Scientist: The target is the nickel-type superoxide dismutase maturation protease of an unclassified Streptomyces.

Target sequence: MTDQGRETRAPLGMAEVTGPSMVPTLLHGDQLLVHYGAELRPGDVAVLRHPLQQDLLIVKRLIERREGGWWVLGDNAHAEGVDSRAFGTVPEDLLLGRVRARYRPITRGRQRSAAVLLSWLASAVRPVLADRAVSRRLRAR

Starting antibody Fv, each chain numbered sequentially: VH: EVQLVESGGGLVQPGGSLRLSCAASGFTISDYQMSWVRQAPGKGLEWVASIDPKYGITDYADSVKGRFTISADTSKNTAYLQMNSLRAEDTAVYYCARLKSAGGAFDLWGQGTLVTVSS VL: DIQMTQSPSSLSASVGDRVTITCRASQDIYSFLAWYQQKPGKAPKLLIYSASSLQSGVPSRFSGSGSGTDFTLTISSLQPEDFATYYCQQGYSTRKTFGQGTKVEIK

Folding the sequences together gives this model.
Amino acid sequence: MTDQGRETRAPLGMAEVTGPSMVPTLLHGDQLLVHYGAELRPGDVAVLRHPLQQDLLIVKRLIERREGGWWVLGDNAHAEGVDSRAFGTVPEDLLLGRVRARYRPITRGRQRSAAVLLSWLASAVRPVLADRAVSRRLRAR
Amino acid sequence: EVQLVESGGGLVQPGGSLRLSCAASGFTISDYQMSWVRQAPGKGLEWVASIDPKYGITDYADSVKGRFTISADTSKNTAYLQMNSLRAEDTAVYYCARLKSAGGAFDLWGQGTLVTVSS
Amino acid sequence: DIQMTQSPSSLSASVGDRVTITCRASQDIYSFLAWYQQKPGKAPKLLIYSASSLQSGVPSRFSGSGSGTDFTLTISSLQPEDFATYYCQQGYSTRKTFGQGTKVEIK
């Protein structure tokens, strides 16, 4: 066995969203397809380790690179800040991967009708798109 | 050296206005969040307001919301606190502080400026 | 807002004593806690961030511990320059809140 076989990829994984910080982009209970090790750019949605508690995984949108790392925000304007507004920049080595897609399970406990099922099928799996204009849009405010 | 210097404090009547300045040197304020924290005489610390100077994203304590406005001028490397409709309970030393990079703590503080609201 | 409660409000101690100050948050703030020292007429000085990380230039006799809702600042051997008021502060939310302070006085 050669050391050349030691180059590893953990390219894809799953994660579950908890909490409201990425509403409306991601909802509590969404299952995320995470592309680990992906190149990250402004506007991507990423899974990262919280800089003040690194065993806590969070999902945020990357806004821009600053001195010391990435400045990140949740998409929910109404959520109290558990993002860079509270903890500042996130060092590069705490960024784990890019969110590519989300699967939204059908709501449990709702009466199932044809309308509910059709609505679910239309929206259950969606790509999670980058917002490449996010920094410019925030500056224009 | 890295420092913050507040100015603009003074004596003002209830209902009056003051504008505080926080001049930063040795670092660029647009790379950090800036805050005002006040301390009434003989009392503890109370966070007042914060701003991200680059995006103008602000937040305020409930006790000052609607009366105080935090702002920044990145070309002058200076943050401001506009205080309107001042009340006696706003009497305090007002500190400017910088949020630590990759932290939820304030690692740099100014010397403070005293605001006295009295008839 | 997250309430931060310190105990005790004041204490008297002698040089060389081990001093312990506690701070309790009204909700889980994980490890997002800072400790400050403030001397009369001076601005606060950051001692500890992230519950247990020592700020640069702070003597090693200061230490922090805890997570969740209960946190502790310890001064292992009190020095004359350590007589001051100490504050905890949560960094979990954008809306920072401080404990009411603990005054450490000479016995």

Colleague: However plausible, all the structures and binding effects here are computed, not measured.

Scientist: The first design has heavy-chain Q33L and D52F. Gln33 hydrogen-bonds to the backbone of target Ser84 and Arg85, while Asp52 salt-bridges target Arg66 and touches Trp71. How would you characterise the impact on the bound state?

Colleague: It is predicted to be greatly destabilised, so the start remains the incumbent. No reliable pose emerges, but losing the charge partner of target Arg66 is a likely cost.

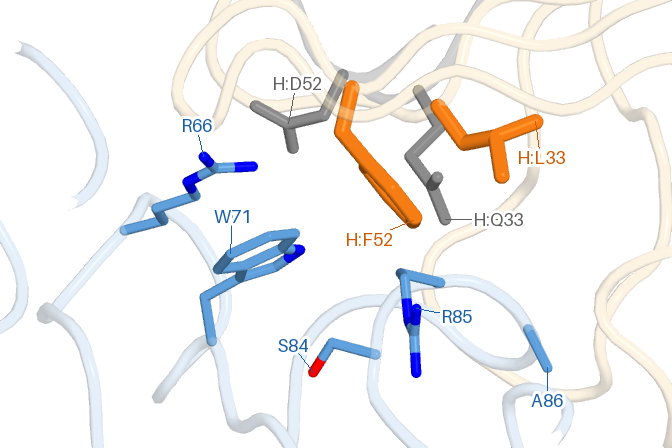
Heavy-chain D52F and Q33L overlaid on the earlier pose near target Arg66 and Arg85, with old side chains gray, new ones orange and target residues blue. Only one of the repeated predictions is pictured each time, with dashes for its possible hydrogen bonds; a bond that most other predictions lack is treated as absent in the text.

Scientist: Next, heavy-chain Q33L comes with light-chain Y30Q, whose tyrosine lies against target Gln53 and Leu56. Does this reduce binding?

Colleague: No, predicted binding increases greatly, and this becomes the incumbent. Heavy-chain Leu33 only grazes target Trp71 and Arg85, light-chain Gln30 retains target Gln53, and heavy-chain Leu99 now meets target Phe87. Neither substitution earns sole credit, but Leu33 appears tolerated, casting suspicion on the earlier D52F.

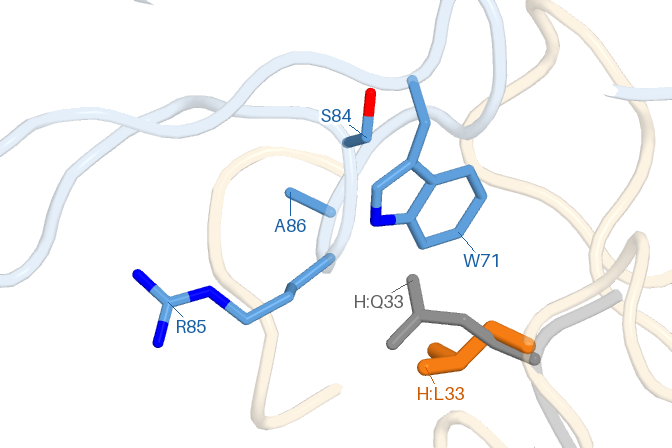
Heavy-chain Q33L beside target Trp71, Ser84 and Arg85.

Scientist: Heavy-chain S101H replaces a serine hydrogen-bonded to target Thr89 and the Glu67 backbone, and light-chain Q30Y replaces the glutamine touching target Gln53. I need a binder at least as good as the incumbent. Does this clear that bar?

Colleague: Yes, it is predicted to surpass it, and both substitutions carry forward. Heavy-chain His101 keeps both bonds and also packs against target Thr89, while light-chain Tyr30 contacts target Leu56. The histidine ring's added packing may help, though its effect is not isolated.

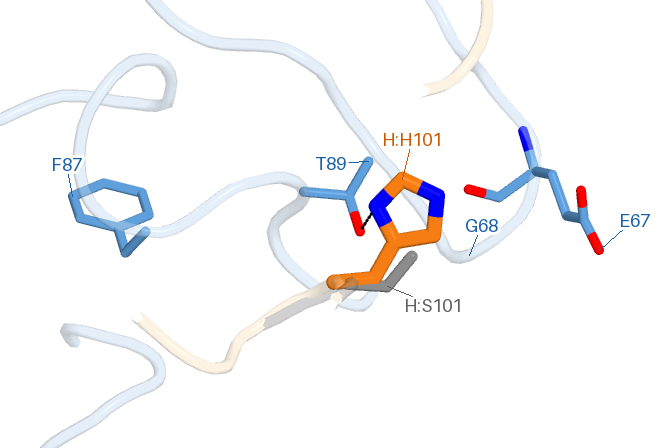
Heavy-chain S101H beside target Glu67 and Thr89.

Scientist: Heavy-chain Leu99 touches target Phe87, and light-chain Phe32 touches target His50, Leu52 and Gln53. What do L99Y and F32H do to the bound state?

Colleague: They strongly destabilise it in the model. Heavy-chain Tyr99 leaves target Phe87 for Ala86, bonding to its backbone, and light-chain His32 loses target Gln53. Either site may prefer a less polar side chain.

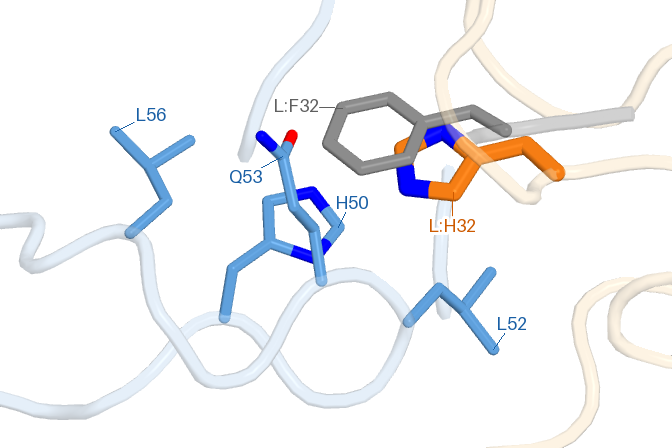
Light-chain F32H beside target His50, Leu52 and Gln53.

Scientist: Consider heavy-chain H101G and G103D. His101 engages target Glu67 and Thr89, and Gly103 shares a backbone hydrogen bond with target Phe87. Is binding reduced?

Colleague: Yes, predicted binding drops sharply, with no dependable pose. Glycine removes the ring, and aspartate may crowd a close approach between backbones.

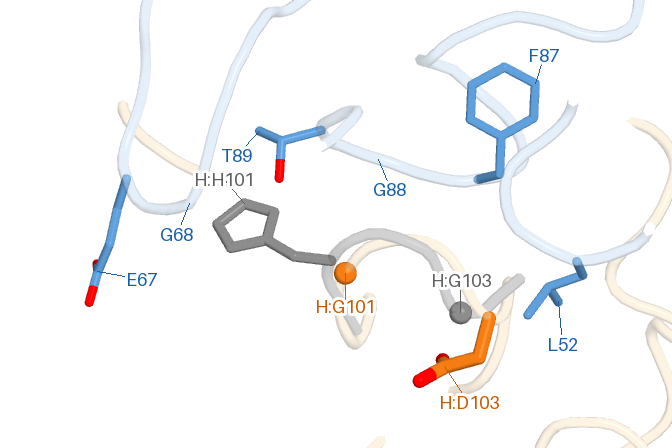
Heavy-chain H101G and G103D near target Glu67, Phe87 and Thr89.

Scientist: Now take heavy-chain A102S and light-chain F32Y. Ala102 touches target Pro91 and bonds backbone to backbone with Phe87 and Thr89, while Phe32 covers target His50, Leu52 and Gln53. Does this match the incumbent?

Colleague: No, it is predicted to fall far short. Heavy-chain Ser102 adds a hydrogen bond to the target Thr89 backbone but loses Pro91. Light-chain Tyr32 adds one to target His50 but loses Gln53. The new bonds may not repay the lost packing and the cost of taking hydroxyls out of water.

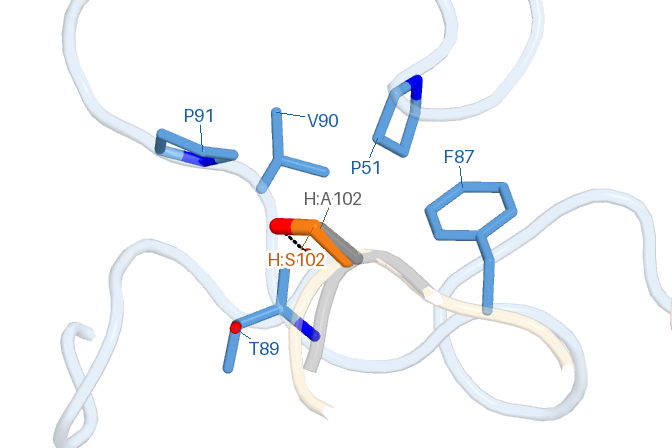
Heavy-chain A102S beside target Phe87, Thr89 and Pro91.

Scientist: Heavy-chain Tyr55 nestles among target Ile63, Glu64, Ser135, Leu138 and Arg139, hydrogen-bonding to Glu64 and Ser135. Light-chain Gly91 skims target Leu52 and Ala86. How do Y55W and G91F affect the complex?

Colleague: The modelled complex is much less stable. Heavy-chain Trp55 keeps those neighbours but neither hydrogen bond, and light-chain Phe91 only brushes target Ala86. The missing bonds or the extra bulk could be responsible.

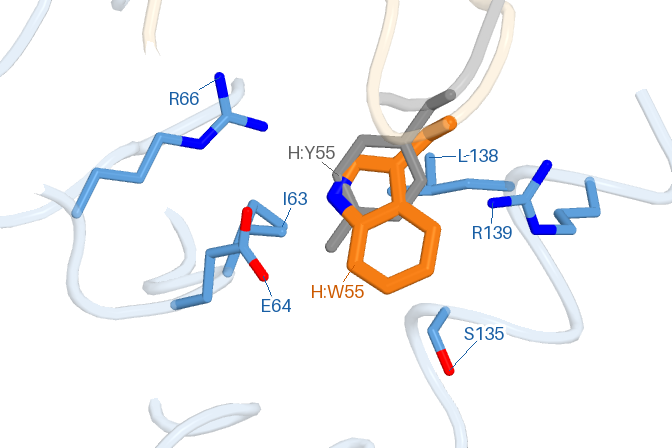
Heavy-chain Y55W among target Ile63, Glu64, Ser135 and Leu138.

Scientist: Heavy-chain Y32R replaces a tyrosine lightly touching target Arg66, Glu67 and Trp71, and heavy-chain A102L replaces the alanine against target Pro91. Do they weaken binding?

Colleague: Yes, severely, by prediction. Heavy-chain Arg32 just reaches target Arg66. Heavy-chain Leu102 contacts target Pro51 instead of Pro91 and loses both backbone bonds, suggesting that the loop is displaced.

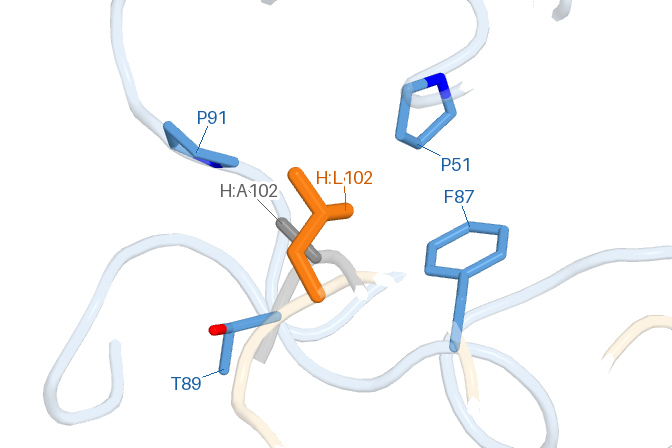
Heavy-chain A102L near target Pro51, Phe87, Thr89 and Pro91.

Scientist: Heavy-chain Lys54 salt-bridges target Glu64, touches Arg66 and lies near the like-charged Arg139. Light-chain Gly91 hardly meets target Leu52 and Ala86. Is K54R with G91V at least as good as the incumbent?

Colleague: Yes, it is computed to be better and becomes the incumbent. Heavy-chain Arg54 keeps the salt bridge and packing, its charge now near target Arg66 instead of Arg139. Light-chain Val91 still makes only faint contact. These contacts do not explain the gain.

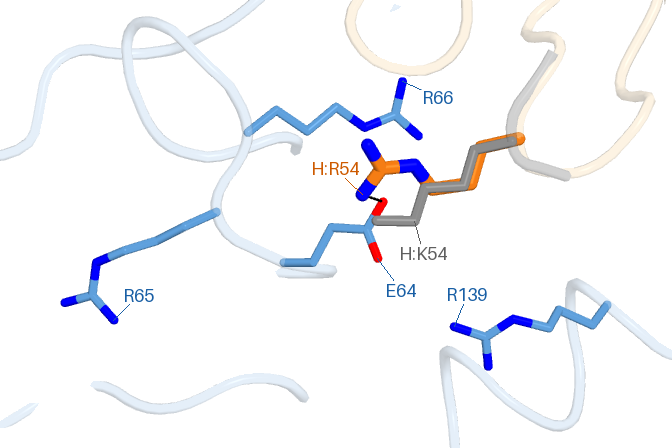
Heavy-chain K54R beside target Glu64, Arg66 and Arg139.

Scientist: Heavy-chain Asp31 sits against the similarly charged target Glu67, and light-chain Phe32 now spans target His50, Leu52, Gln53 and Leu56. How does the bound state respond to D31Y with F32W?

Colleague: It is predicted to be heavily destabilised. Light-chain Trp32 keeps the same partners and heavy-chain Tyr31 meets target Arg66, but heavy-chain Ser30 and Arg54 lose their contacts with that arginine. This disturbance may outweigh any relief of repulsion, or the larger tryptophan may fit poorly.

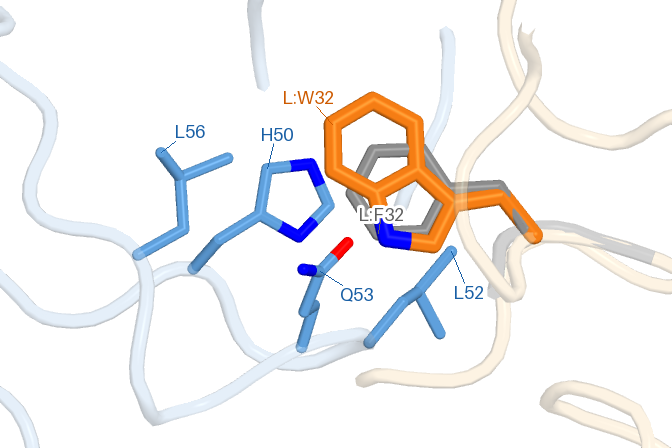
Light-chain F32W beside target His50, Leu52, Gln53 and Leu56.

Scientist: Heavy-chain H101A replaces the histidine bonded to target Glu67 and Thr89, and light-chain R95P replaces an arginine touching target Glu80. Does binding decline?

Colleague: Yes, a steep decline is expected, and the pose is uncertain. Alanine cannot form side-chain hydrogen bonds, and proline may distort the light-chain loop.

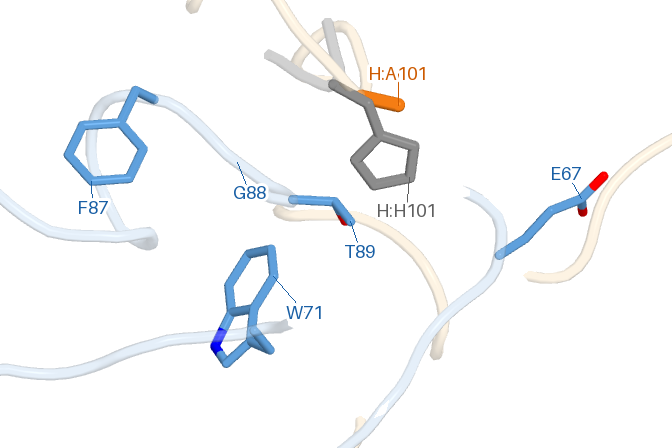
Heavy-chain H101A near target Glu67 and Thr89.

Scientist: Light-chain F32N and Y92I replace the ring over target His50, Leu52, Gln53 and Leu56, and a tyrosine grazing target Val82 and Ala86. Does this design reach the incumbent's level?

Colleague: No, its predicted binding falls short. Light-chain Asn32 hydrogen-bonds to target Gln53 but packs only against Leu52, and light-chain Ile92 skims target Gly81 and Ala86. Lost aromatic coverage is a plausible cause.

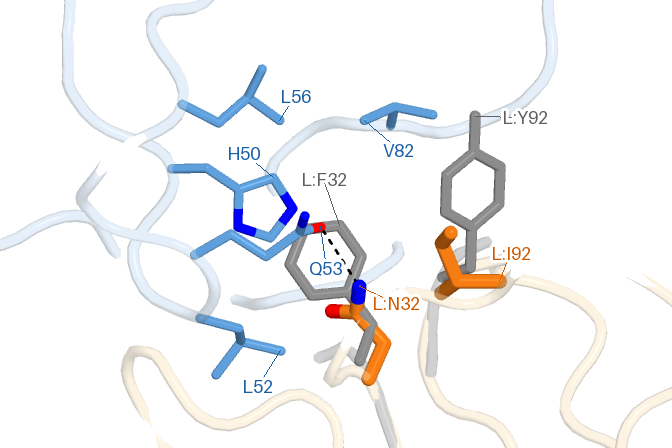
Light-chain F32N and Y92I near target His50, Leu52, Gln53 and Val82.

Scientist: Heavy-chain Y55F and A102W replace the tyrosine bonded to target Glu64 and Ser135, and the alanine on target Pro91. What is their impact on the bound state?

Colleague: The model has it destabilised. Heavy-chain Trp102 keeps its backbone bonds and target Pro91, adding Pro51 and Gly68, whereas heavy-chain Phe55 loses both hydrogen bonds. That suggests the hydroxyl matters, without isolating it.

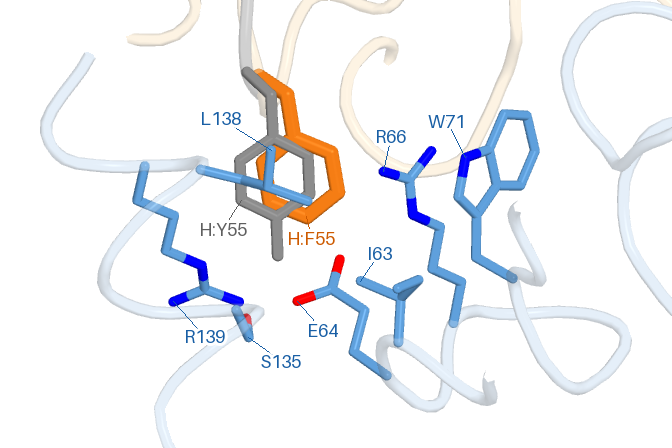
Heavy-chain Y55F beside target Glu64, Ser135 and Leu138.

Scientist: Heavy-chain L99V and G103D alter two partners of target Phe87, the first by packing and the second by a backbone bond. Do they reduce binding?

Colleague: Yes, predicted binding is far weaker, with no trustworthy pose. Both designs containing heavy-chain Asp103 end this way, hinting that its size or charge is unwelcome.

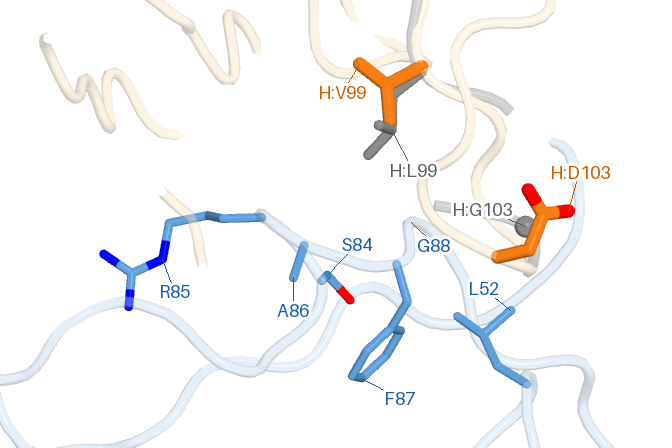
Heavy-chain L99V and G103D overlaid on the earlier pose near target Ala86 and Phe87.

Scientist: Which design is best overall?

Colleague: The one carrying heavy-chain Q33L, K54R and S101H with light-chain G91V. It is predicted to bind far better than the start, with a confidently modelled interface.

Its sequence: VH: EVQLVESGGGLVQPGGSLRLSCAASGFTISDYLMSWVRQAPGKGLEWVASIDPRYGITDYADSVKGRFTISADTSKNTAYLQMNSLRAEDTAVYYCARLKHAGGAFDLWGQGTLVTVSS VL: DIQMTQSPSSLSASVGDRVTITCRASQDIYSFLAWYQQKPGKAPKLLIYSASSLQSGVPSRFSGSGSGTDFTLTISSLQPEDFATYYCQQVYSTRKTFGQGTKVEIK

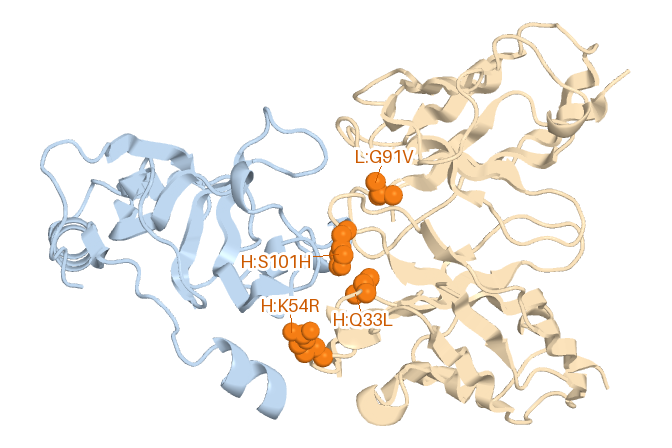
The whole final complex, with the target pale blue, the binder pale orange and side chains that differ from the start as orange spheres.

Scientist: What does this target want from a binder?

Colleague: The substitutions come in pairs, so individual preferences are inferences. On the heavy chain, the predictions favour Asp52 and Arg54 as charge partners for target Arg66 and Glu64, and Tyr55 with its hydroxyl reaching target Glu64 and Ser135. They also favour heavy-chain leucines at 33 and 99 against target Arg85 and Phe87. Heavy-chain His101 supplies hydrogen bonding and packing at target Thr89, while the small heavy-chain Ala102 and Gly103 pair with the target backbone.

On the light chain, they favour the plain aromatic ring of Phe32 over target His50 and Leu52, and accept valine at 91. They argue against shrinking heavy-chain His101, putting aspartate at heavy-chain 103, or trading existing packing for extra hydrogen bonds.